# Reshaping a nanobody's interface with a fungal lipid transfer protein

The starting design is a nanobody whose three CDR loops, helped by its framework, rest against a phosphatidylglycerol/phosphatidylinositol transfer protein from Funneliformis. Every structure and binding effect described here is computed rather than measured.

Target: MGTVYTYGSIIPPTKLQVTFSPEVPVAGQMDEVTISGKFTKDITENTELVVAFIDSNGAALADPTKLPACTGSGCSIKAGEQYTQTVEIQAPDSIPHSTDIFIVMGNSKTDVIGCAYVKL

Starting nanobody: QVKLQQSGGGLVQPGGSLRLSCAASESSLFVLGMGWYRQAPGNQRELVATIYSNGDIRYADSVKGRFTISRDNAKNTVYLQMNNLEPGDTAVYYCNLFALVDDFDLENYWGQGTQVTVSS

Predicted starting complex, target first:
């Protein structure tokens, strides 16, 4: 559930469906991440994906990877349509036990379309 | 800036129970997760429990079955119910809030800490 801690409504994001190839990211190597689902908001050329590896201390293992969620001139996937995108990310040089992977798709900190948390 | 106000904690005998609370001040953050970390003297800070925005919950193996994390969204508050406490649970417990901020960056916010002491 996405929560905005303000005087106002809380709009939860849709859960992203996420797979990795290799299935378990290998430290220091590129990994292909496939993100998919049907969402309640449009995905446009301004929509971003953020992928972060978080250690057991809550610290990022490397700078988060930020990528366009939708590429190409005039790119638009309408609400209710199937979205599927495969991106490449650089896995951190070290991936300790109990590392989590956090993935967010959205337009801004107040306009998040989806998120997922992957426990390794 | 969001502020995390912790309450609870204290001294308890082995086998006893305590409940920790953490209230987040109102802010324009997209909260990705809230939880608890702990740090005993001479040790690194470690995850205890996290409740993610999508409702998923993660516990450290050492506390599974004894600790329960919960959330009251109306009060912007998370709770940690700690049962069957052991001397090894002695630590300073820190509330954590993991959030999306400007430019799609990820930040952690920390409470002031509360001492939990389980006497042997």
């Amino acid at each position: 559930m996405g929560t905005v801690y303000t005087y106002g409504s809380i709009i939860p994001p849709t859960k992203l469906q996420v797979t990795f190839s290799p299935e378990v990211p290998v430290a220091g190597q590129m990994d292909e991440v496939t993100i998919s689902g049907k969402f309640t908001k449009d995905i446009t050329e301004n929509t971003e994906l953020v992928v972060a590896f978080i250690d057991s201390n809550g610290a990022a293992l490397a700078d988060p990877t930020k990528l366009p969620a939708c590429t190409g001139s005039g790119c638009s996937i309408k609400a209710g349509e199937q979205y599927t995108q495969t991106v490449e990310i650089q896995a951190p040089d070290s991936i300790p036990h109990s590392t989590d992977i956090f993935i967010v798709m959205g337009n801004s900190k107040t306009d998040v379309i989806g998120c997922a948390y992957v426990k390794l | 800036q969001v502020k995390l106000q912790q309450s609870g904690g204290g001294l308890v005998q082995p086998g006893g129970s305590l409940r920790l609370s953490c209230a987040a001040s109102e802010s324009s953050l997209f909260v990705l997760g809230m939880g608890w970390y702990r740090q005993a003297p001479g040790n690194q800070r470690e995850l205890v429990a996290t409740i993610y925005s999508n409702g998923d919950i993660r516990y450290a193996d050492s506390v599974k079955g004894r600790f329960t994390i919960s959330r009251d969204n109306a009060k912007n508050t998370v709770y940690l119910q700690m049962n069957n406490l052991e001397p090894g649970d002695t630590a300073v417990y820190y509330c954590n809030l993991f959030a999306l901020v400007d430019d799609f960056d990820l930040e952690n916010y920390w409470g002031q800490g509360t001492q939990v002491t389980v006497s042997s």

Numbering is sequential along each chain, not an antibody scheme. CDR1 lies along target Tyr5, Pro13 and Val112, while CDR2 meets target Asp100 and Tyr117. CDR3 covers a largely nonpolar patch including target Val50, Ile54 and Phe102, and forms salt bridges with target Lys66 and Lys109. All mutations are in the nanobody, and each variant is built on the current lead, initially this design.

## Glu26Arg

With Glu26Arg, the nanobody is neither a better nor a poorer predicted binder, so the lead stays. The CDR1 glutamate has no steady contact, and arginine only grazes target Thr3 and Tyr5, suggesting a peripheral position.

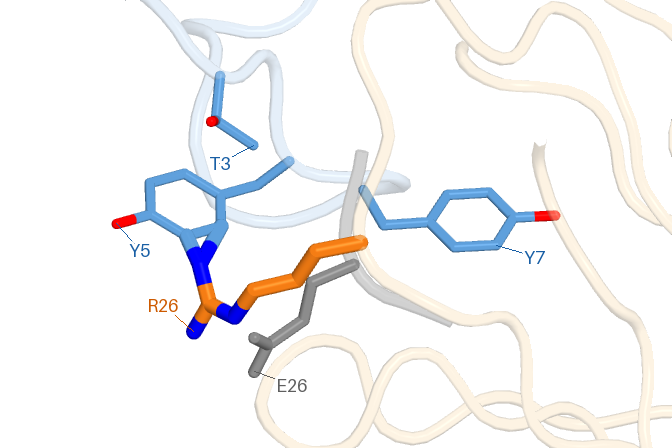
Glu26Arg near target Thr3, Tyr5 and Tyr7, with the old side chain gray, the new one orange and target residues blue. Throughout, dashed lines are the polar contacts of just the one model drawn; a bond that most other predictions lack is treated as absent in the text.

## Ser28Asp, Asp102Glu and Asn108Glu

Together, Ser28Asp, Asp102Glu and Asn108Glu leave predicted binding about level and are not kept. In CDR1, Asp28 adds a salt bridge to target Lys109, and CDR3's Glu102 preserves the existing one. Glu108, however, loses asparagine's hydrogen bond to the backbone of target Gly58. Gains and losses may cancel.

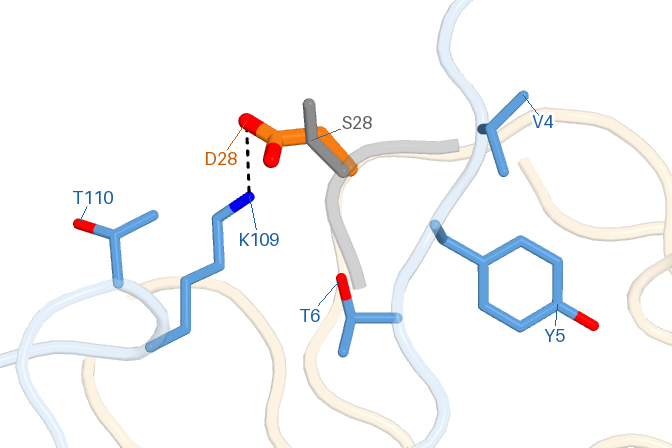
Ser28Asp with target Tyr5, Lys109 and Thr110.

## Asn54Leu

Asn54Leu makes a better predicted binder and becomes the current lead. This CDR2 position trades packing on target Tyr117 for packing on target Lys15 and Cys115. Leucine plausibly suits the cysteine and the hydrocarbon stem of the lysine, although nanobody Ser53 loses its hydrogen bond to target Tyr117.

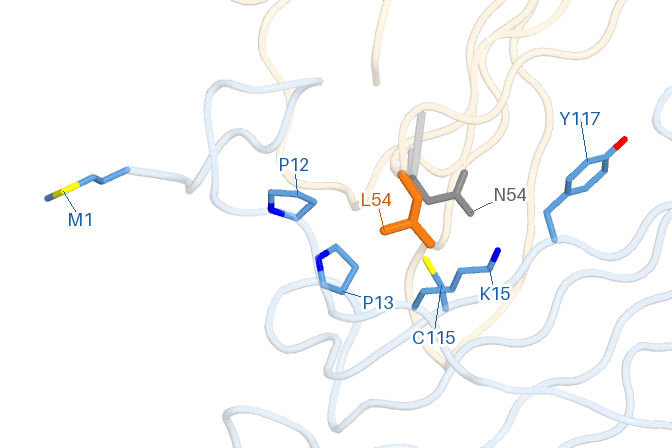
Asn54Leu among target Lys15, Cys115 and Tyr117.

## Ser28Ala, Leu54Gly and Asp105Tyr

The variant carrying Ser28Ala, Leu54Gly and Asp105Tyr is a far poorer predicted binder and is dropped. Glycine removes the side chain that packed on target Lys15 and Cys115, and tyrosine removes the charge paired with target Lys66. No reliable pose emerges, so the cause remains uncertain.

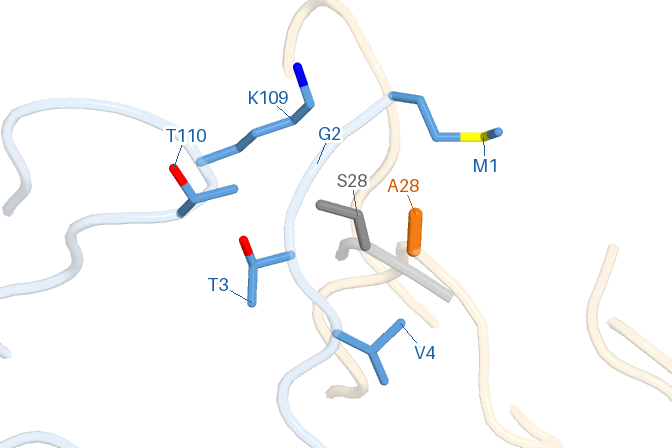
Ser28Ala near target Val4, Lys109 and Thr110.

## Leu100Val

Leu100Val yields a better predicted binder and is carried forward. The shorter CDR3 side chain keeps leucine's contact with target Lys109 and adds target Val104. Framework residues Arg45 and Leu47 also gain hydrogen bonds to the target backbone at Asn57 and Ser56, so a compact residue may let the nanobody settle more closely.

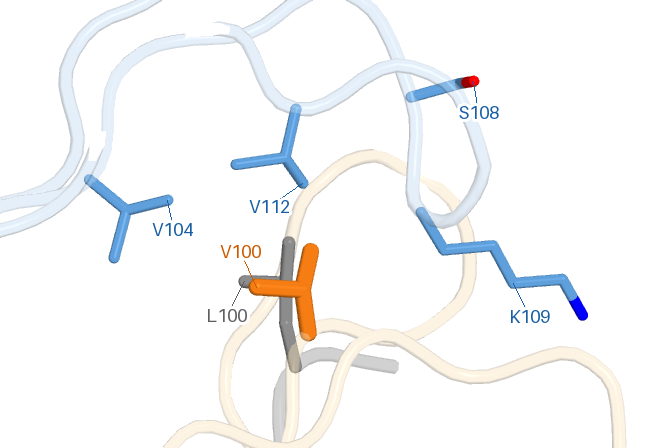
Leu100Val beside target Val104 and Lys109.

## Asp105Asn

Asp105Asn is a comparable predicted binder, and the lead is unchanged. CDR3's salt bridge to target Lys66 becomes a hydrogen bond, suggesting that a neutral polar partner suffices.

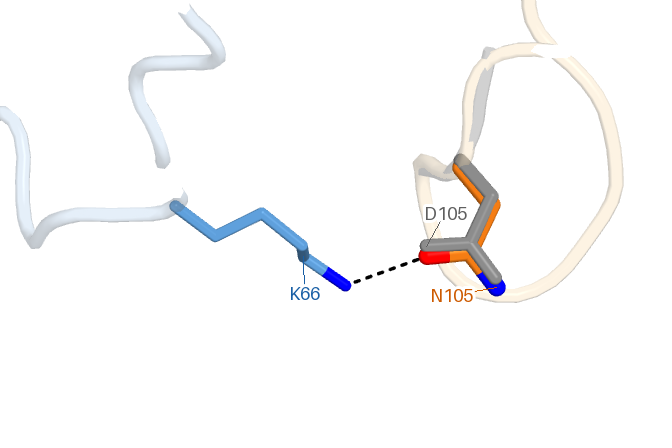
Asp105Asn with target Lys66.

## Val31Pro, Leu32Trp and Leu54Ser

Combining Val31Pro, Leu32Trp and Leu54Ser gives a much poorer predicted binder, which is discarded. In the lead, Val31 rests on target Tyr5 and Tyr7, Leu32 on target Val104, and Leu54 on target Lys15 and Cys115. Proline could distort CDR1, tryptophan could crowd it, and serine offers less packing surface, but the complex cannot be modelled confidently enough to tell.

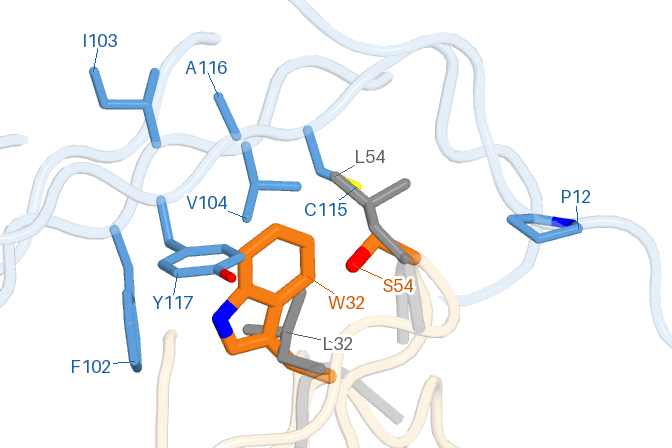
Leu32Trp and Leu54Ser with target Phe102, Val104, Cys115 and Tyr117.

## Phe104Met

A better predicted binder results from Phe104Met, which becomes the current lead. Like phenylalanine, this CDR3 methionine packs on target Val50, Gly106 and Ser108. It gives up target Glu48, Val104 and Met105 while picking up Asn107. A flexible chain may follow these strands more comfortably than a rigid ring.

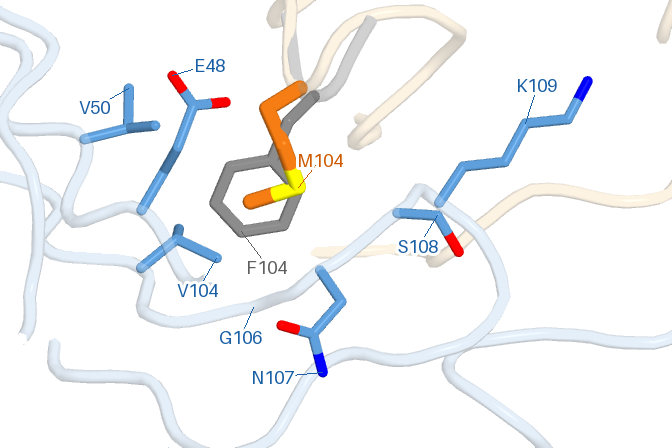
Phe104Met against target Val50, Gly106, Asn107 and Ser108.

## Ser27Ala, Phe98Trp and Asp103Glu

Ser27Ala, Phe98Trp and Asp103Glu produce an essentially equivalent predicted binder and are not retained. In CDR3, Trp98 keeps phenylalanine's packing on target Ile54 and Phe102, reaches target Ala59 and Ala60, and hydrogen-bonds to the backbone of target Gly58. Position 103 still holds target Lys66 through its backbone, while Ala27 loses only glancing contacts. Losses elsewhere, including at target Thr6, may offset the larger ring's reach.

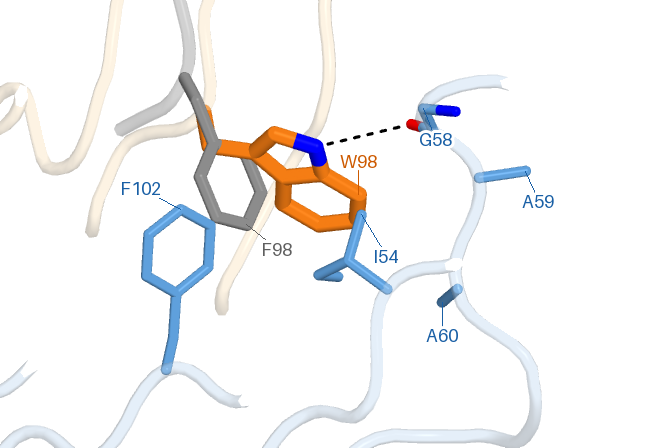
Phe98Trp with target Ile54, Gly58, Ala59, Ala60 and Phe102.

## Glu26Asp, Phe30Ile and Tyr52Arg

With Glu26Asp, Phe30Ile and Tyr52Arg, the design is a poorer predicted binder, so the lead stands. Ile30 keeps target Val112 and gains Ile11, but loses the ring's contacts with target Pro13 and Cys115. Arg52 turns a hydrogen bond with target Asp100 into a salt bridge, and Asp26 has no steady contact. Lost CDR1 packing is a plausible, though unisolated, cause.

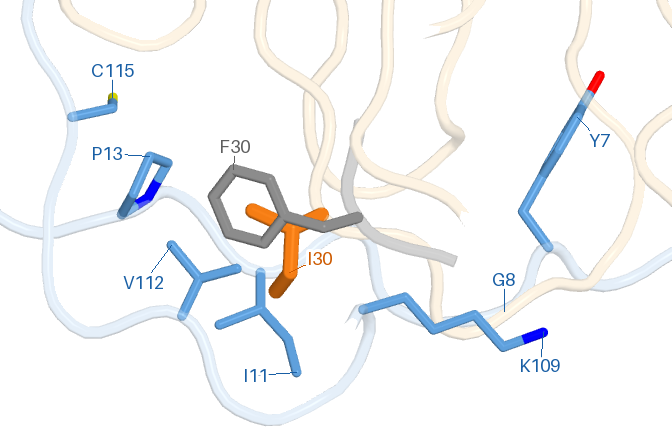
Phe30Ile near target Ile11, Pro13, Val112 and Cys115.

## Ser53Asp

Ser53Asp is a poorer predicted binder and is set aside. The CDR2 serine only brushes target Tyr7 and Cys115, whereas aspartate packs on target Met1 and hydrogen-bonds to target Thr3. Nanobody Asn76 loses its bond to target Thr6. Shielding a charge from water without a countercharge may cost more than the new contacts return.

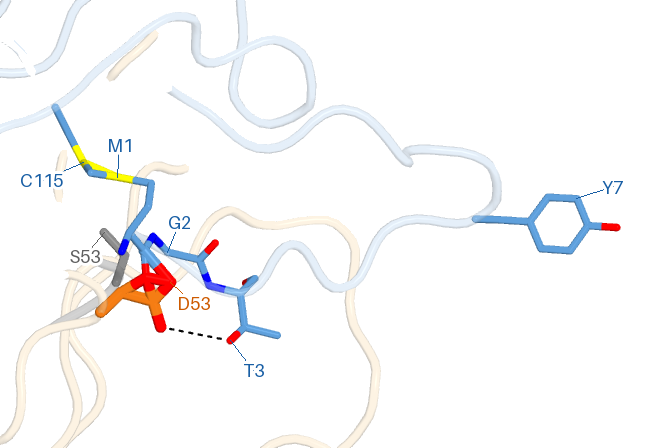
Ser53Asp with target Met1, Thr3, Tyr7 and Cys115.

## Gly33Lys, Ser53Gly and Asp105Asn

The combination of Gly33Lys, Ser53Gly and Asp105Asn is a better predicted binder, and all three enter the lead. In CDR1, Lys33 packs on target Phe102 where glycine made no steady contact. Gly53 surrenders only marginal contacts, and Asn105 again hydrogen-bonds to target Lys66. Since Asp105Asn alone changed little earlier, the gain probably involves the other two, whose contributions cannot be separated.

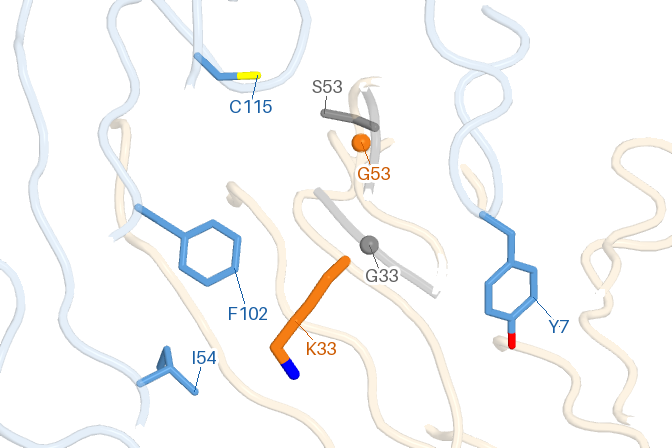
Ser53Gly and Gly33Lys with target Tyr7, Phe102 and Cys115.

## Leu106Tyr

Leu106Tyr makes a far poorer predicted binder and is rejected. The CDR3 leucine sits on target Val50 and Pro64. Tyrosine keeps these, adds target Ala52, Phe102 and Val104, and hydrogen-bonds to the target's Val50 backbone. Yet the pose shifts, and nanobody Phe98 loses target Ala52. The ring may be too bulky to fit without displacing its neighbors.

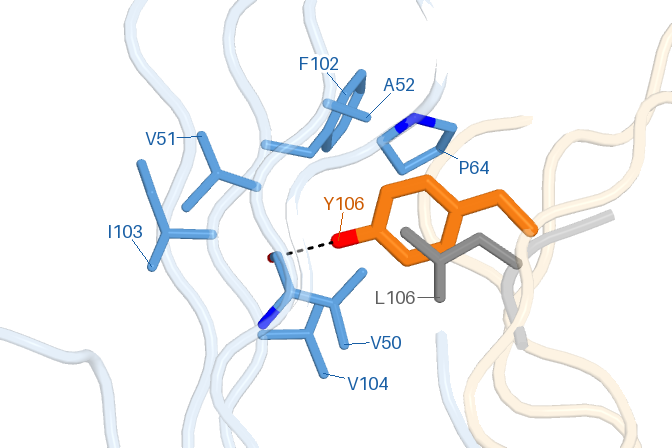
Leu106Tyr among target Val50, Ala52, Pro64, Phe102 and Val104.

## Phe98His, Val100Ile and Asn108Leu

Phe98His, Val100Ile and Asn108Leu together give a poorer predicted binder, leaving the lead in place. His98 gains a hydrogen bond to the backbone of target Gly58 but loses target Ala52 and Phe102. Leu108 forfeits its own bond to that glycine, and Ile100 spreads onto target Val50 and Val104. The pose shifts and framework contacts are lost. A polar ring may suit this nonpolar patch badly, though no single mutation can be blamed.

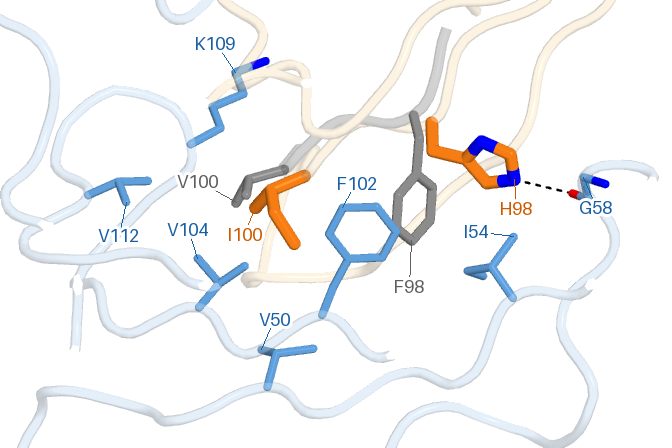
Phe98His and Val100Ile with target Ile54, Gly58, Phe102, Val104 and Lys109.

## Ser28Tyr, Leu54Asp and Asn108Ile

Introducing Ser28Tyr, Leu54Asp and Asn108Ile gives a better predicted binder, the new lead. Tyr28 trades a backbone hydrogen bond to target Lys109 for packing on target Thr110. Asp54 leaves leucine's site at target Pro13, Lys15 and Cys115 to hydrogen-bond with target Tyr117 and the Thr3 backbone. Ile108 swaps its bond to target Gly58 for packing on target Ala59 and Ala60.

The pose shifts, and salt bridges form from nanobody Lys33 to target Asp100 and from nanobody Asp56 to target Lys119. The benefit may lie in this whole arrangement.

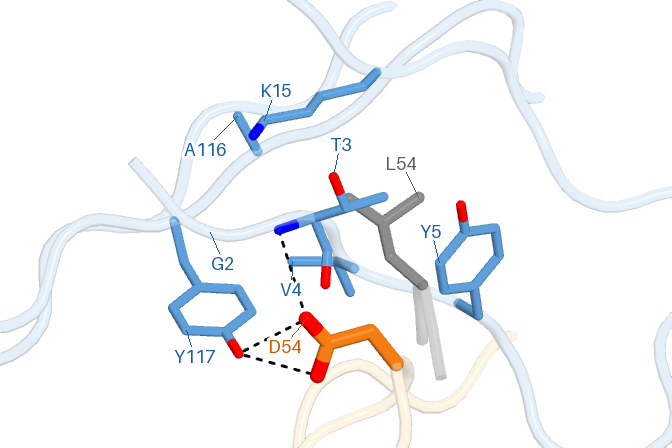
Leu54Asp with target Thr3, Tyr5, Lys15 and Tyr117.

## Val100Tyr

Val100Tyr is a poorer predicted binder and is not adopted. Valine touches target Lys109, while tyrosine also reaches target Val104, Ser108 and Val112. Nanobody Met104 meanwhile loses target Val50, Val104 and Gly106, suggesting that the ring crowds it out of position.

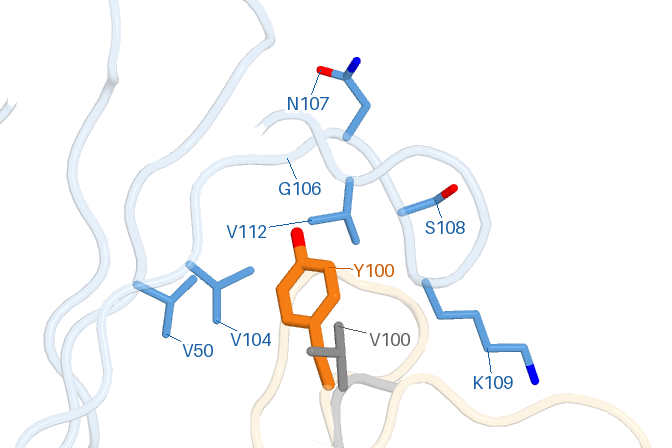
Val100Tyr with target Val104, Ser108, Lys109 and Val112.

## The resulting nanobody

The best design carries Ser28Tyr, Gly33Lys, Ser53Gly, Leu54Asp, Leu100Val, Phe104Met, Asp105Asn and Asn108Ile. It is a far better predicted binder than the start, with a confidently modelled interface.

Final sequence: QVKLQQSGGGLVQPGGSLRLSCAASESYLFVLKMGWYRQAPGNQRELVATIYGDGDIRYADSVKGRFTISRDNAKNTVYLQMNNLEPGDTAVYYCNLFAVVDDMNLEIYWGQGTQVTVSS

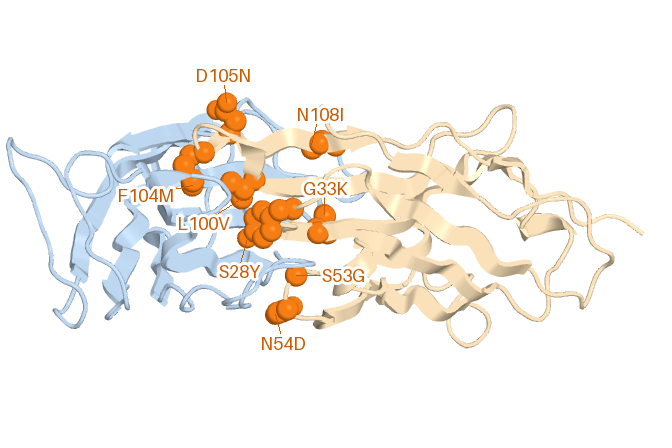
The final complex, with the target pale blue, the nanobody pale orange and side chains that differ from the start as orange spheres.

## What this target wants

The predictions favor closely fitted nonpolar side chains over target Val50, Ile54, Phe102 and Val104 and their surroundings: a hydrophobic aromatic at nanobody position 98, compact valine at 100, flexible methionine at 104 and leucine at 106. In CDR1, Phe30, Val31 and Leu32 persist as packing residues, although they were changed only in combinations.

Around this core, the favored design pairs Lys33, Tyr52 and Arg58 with target Asp100, Asp56 with target Lys119, and Asp102 with target Lys109. Nanobody position 105 accepts aspartate or asparagine opposite target Lys66. Position 54 can pack as leucine or, with accompanying mutations and a shifted pose, hydrogen-bond as aspartate.

The predictions disfavor tyrosine at nanobody positions 100 and 106 and aspartate at 53. Each adds contacts of its own while other residues lose theirs, so a side chain is best judged by how the whole interface accommodates it.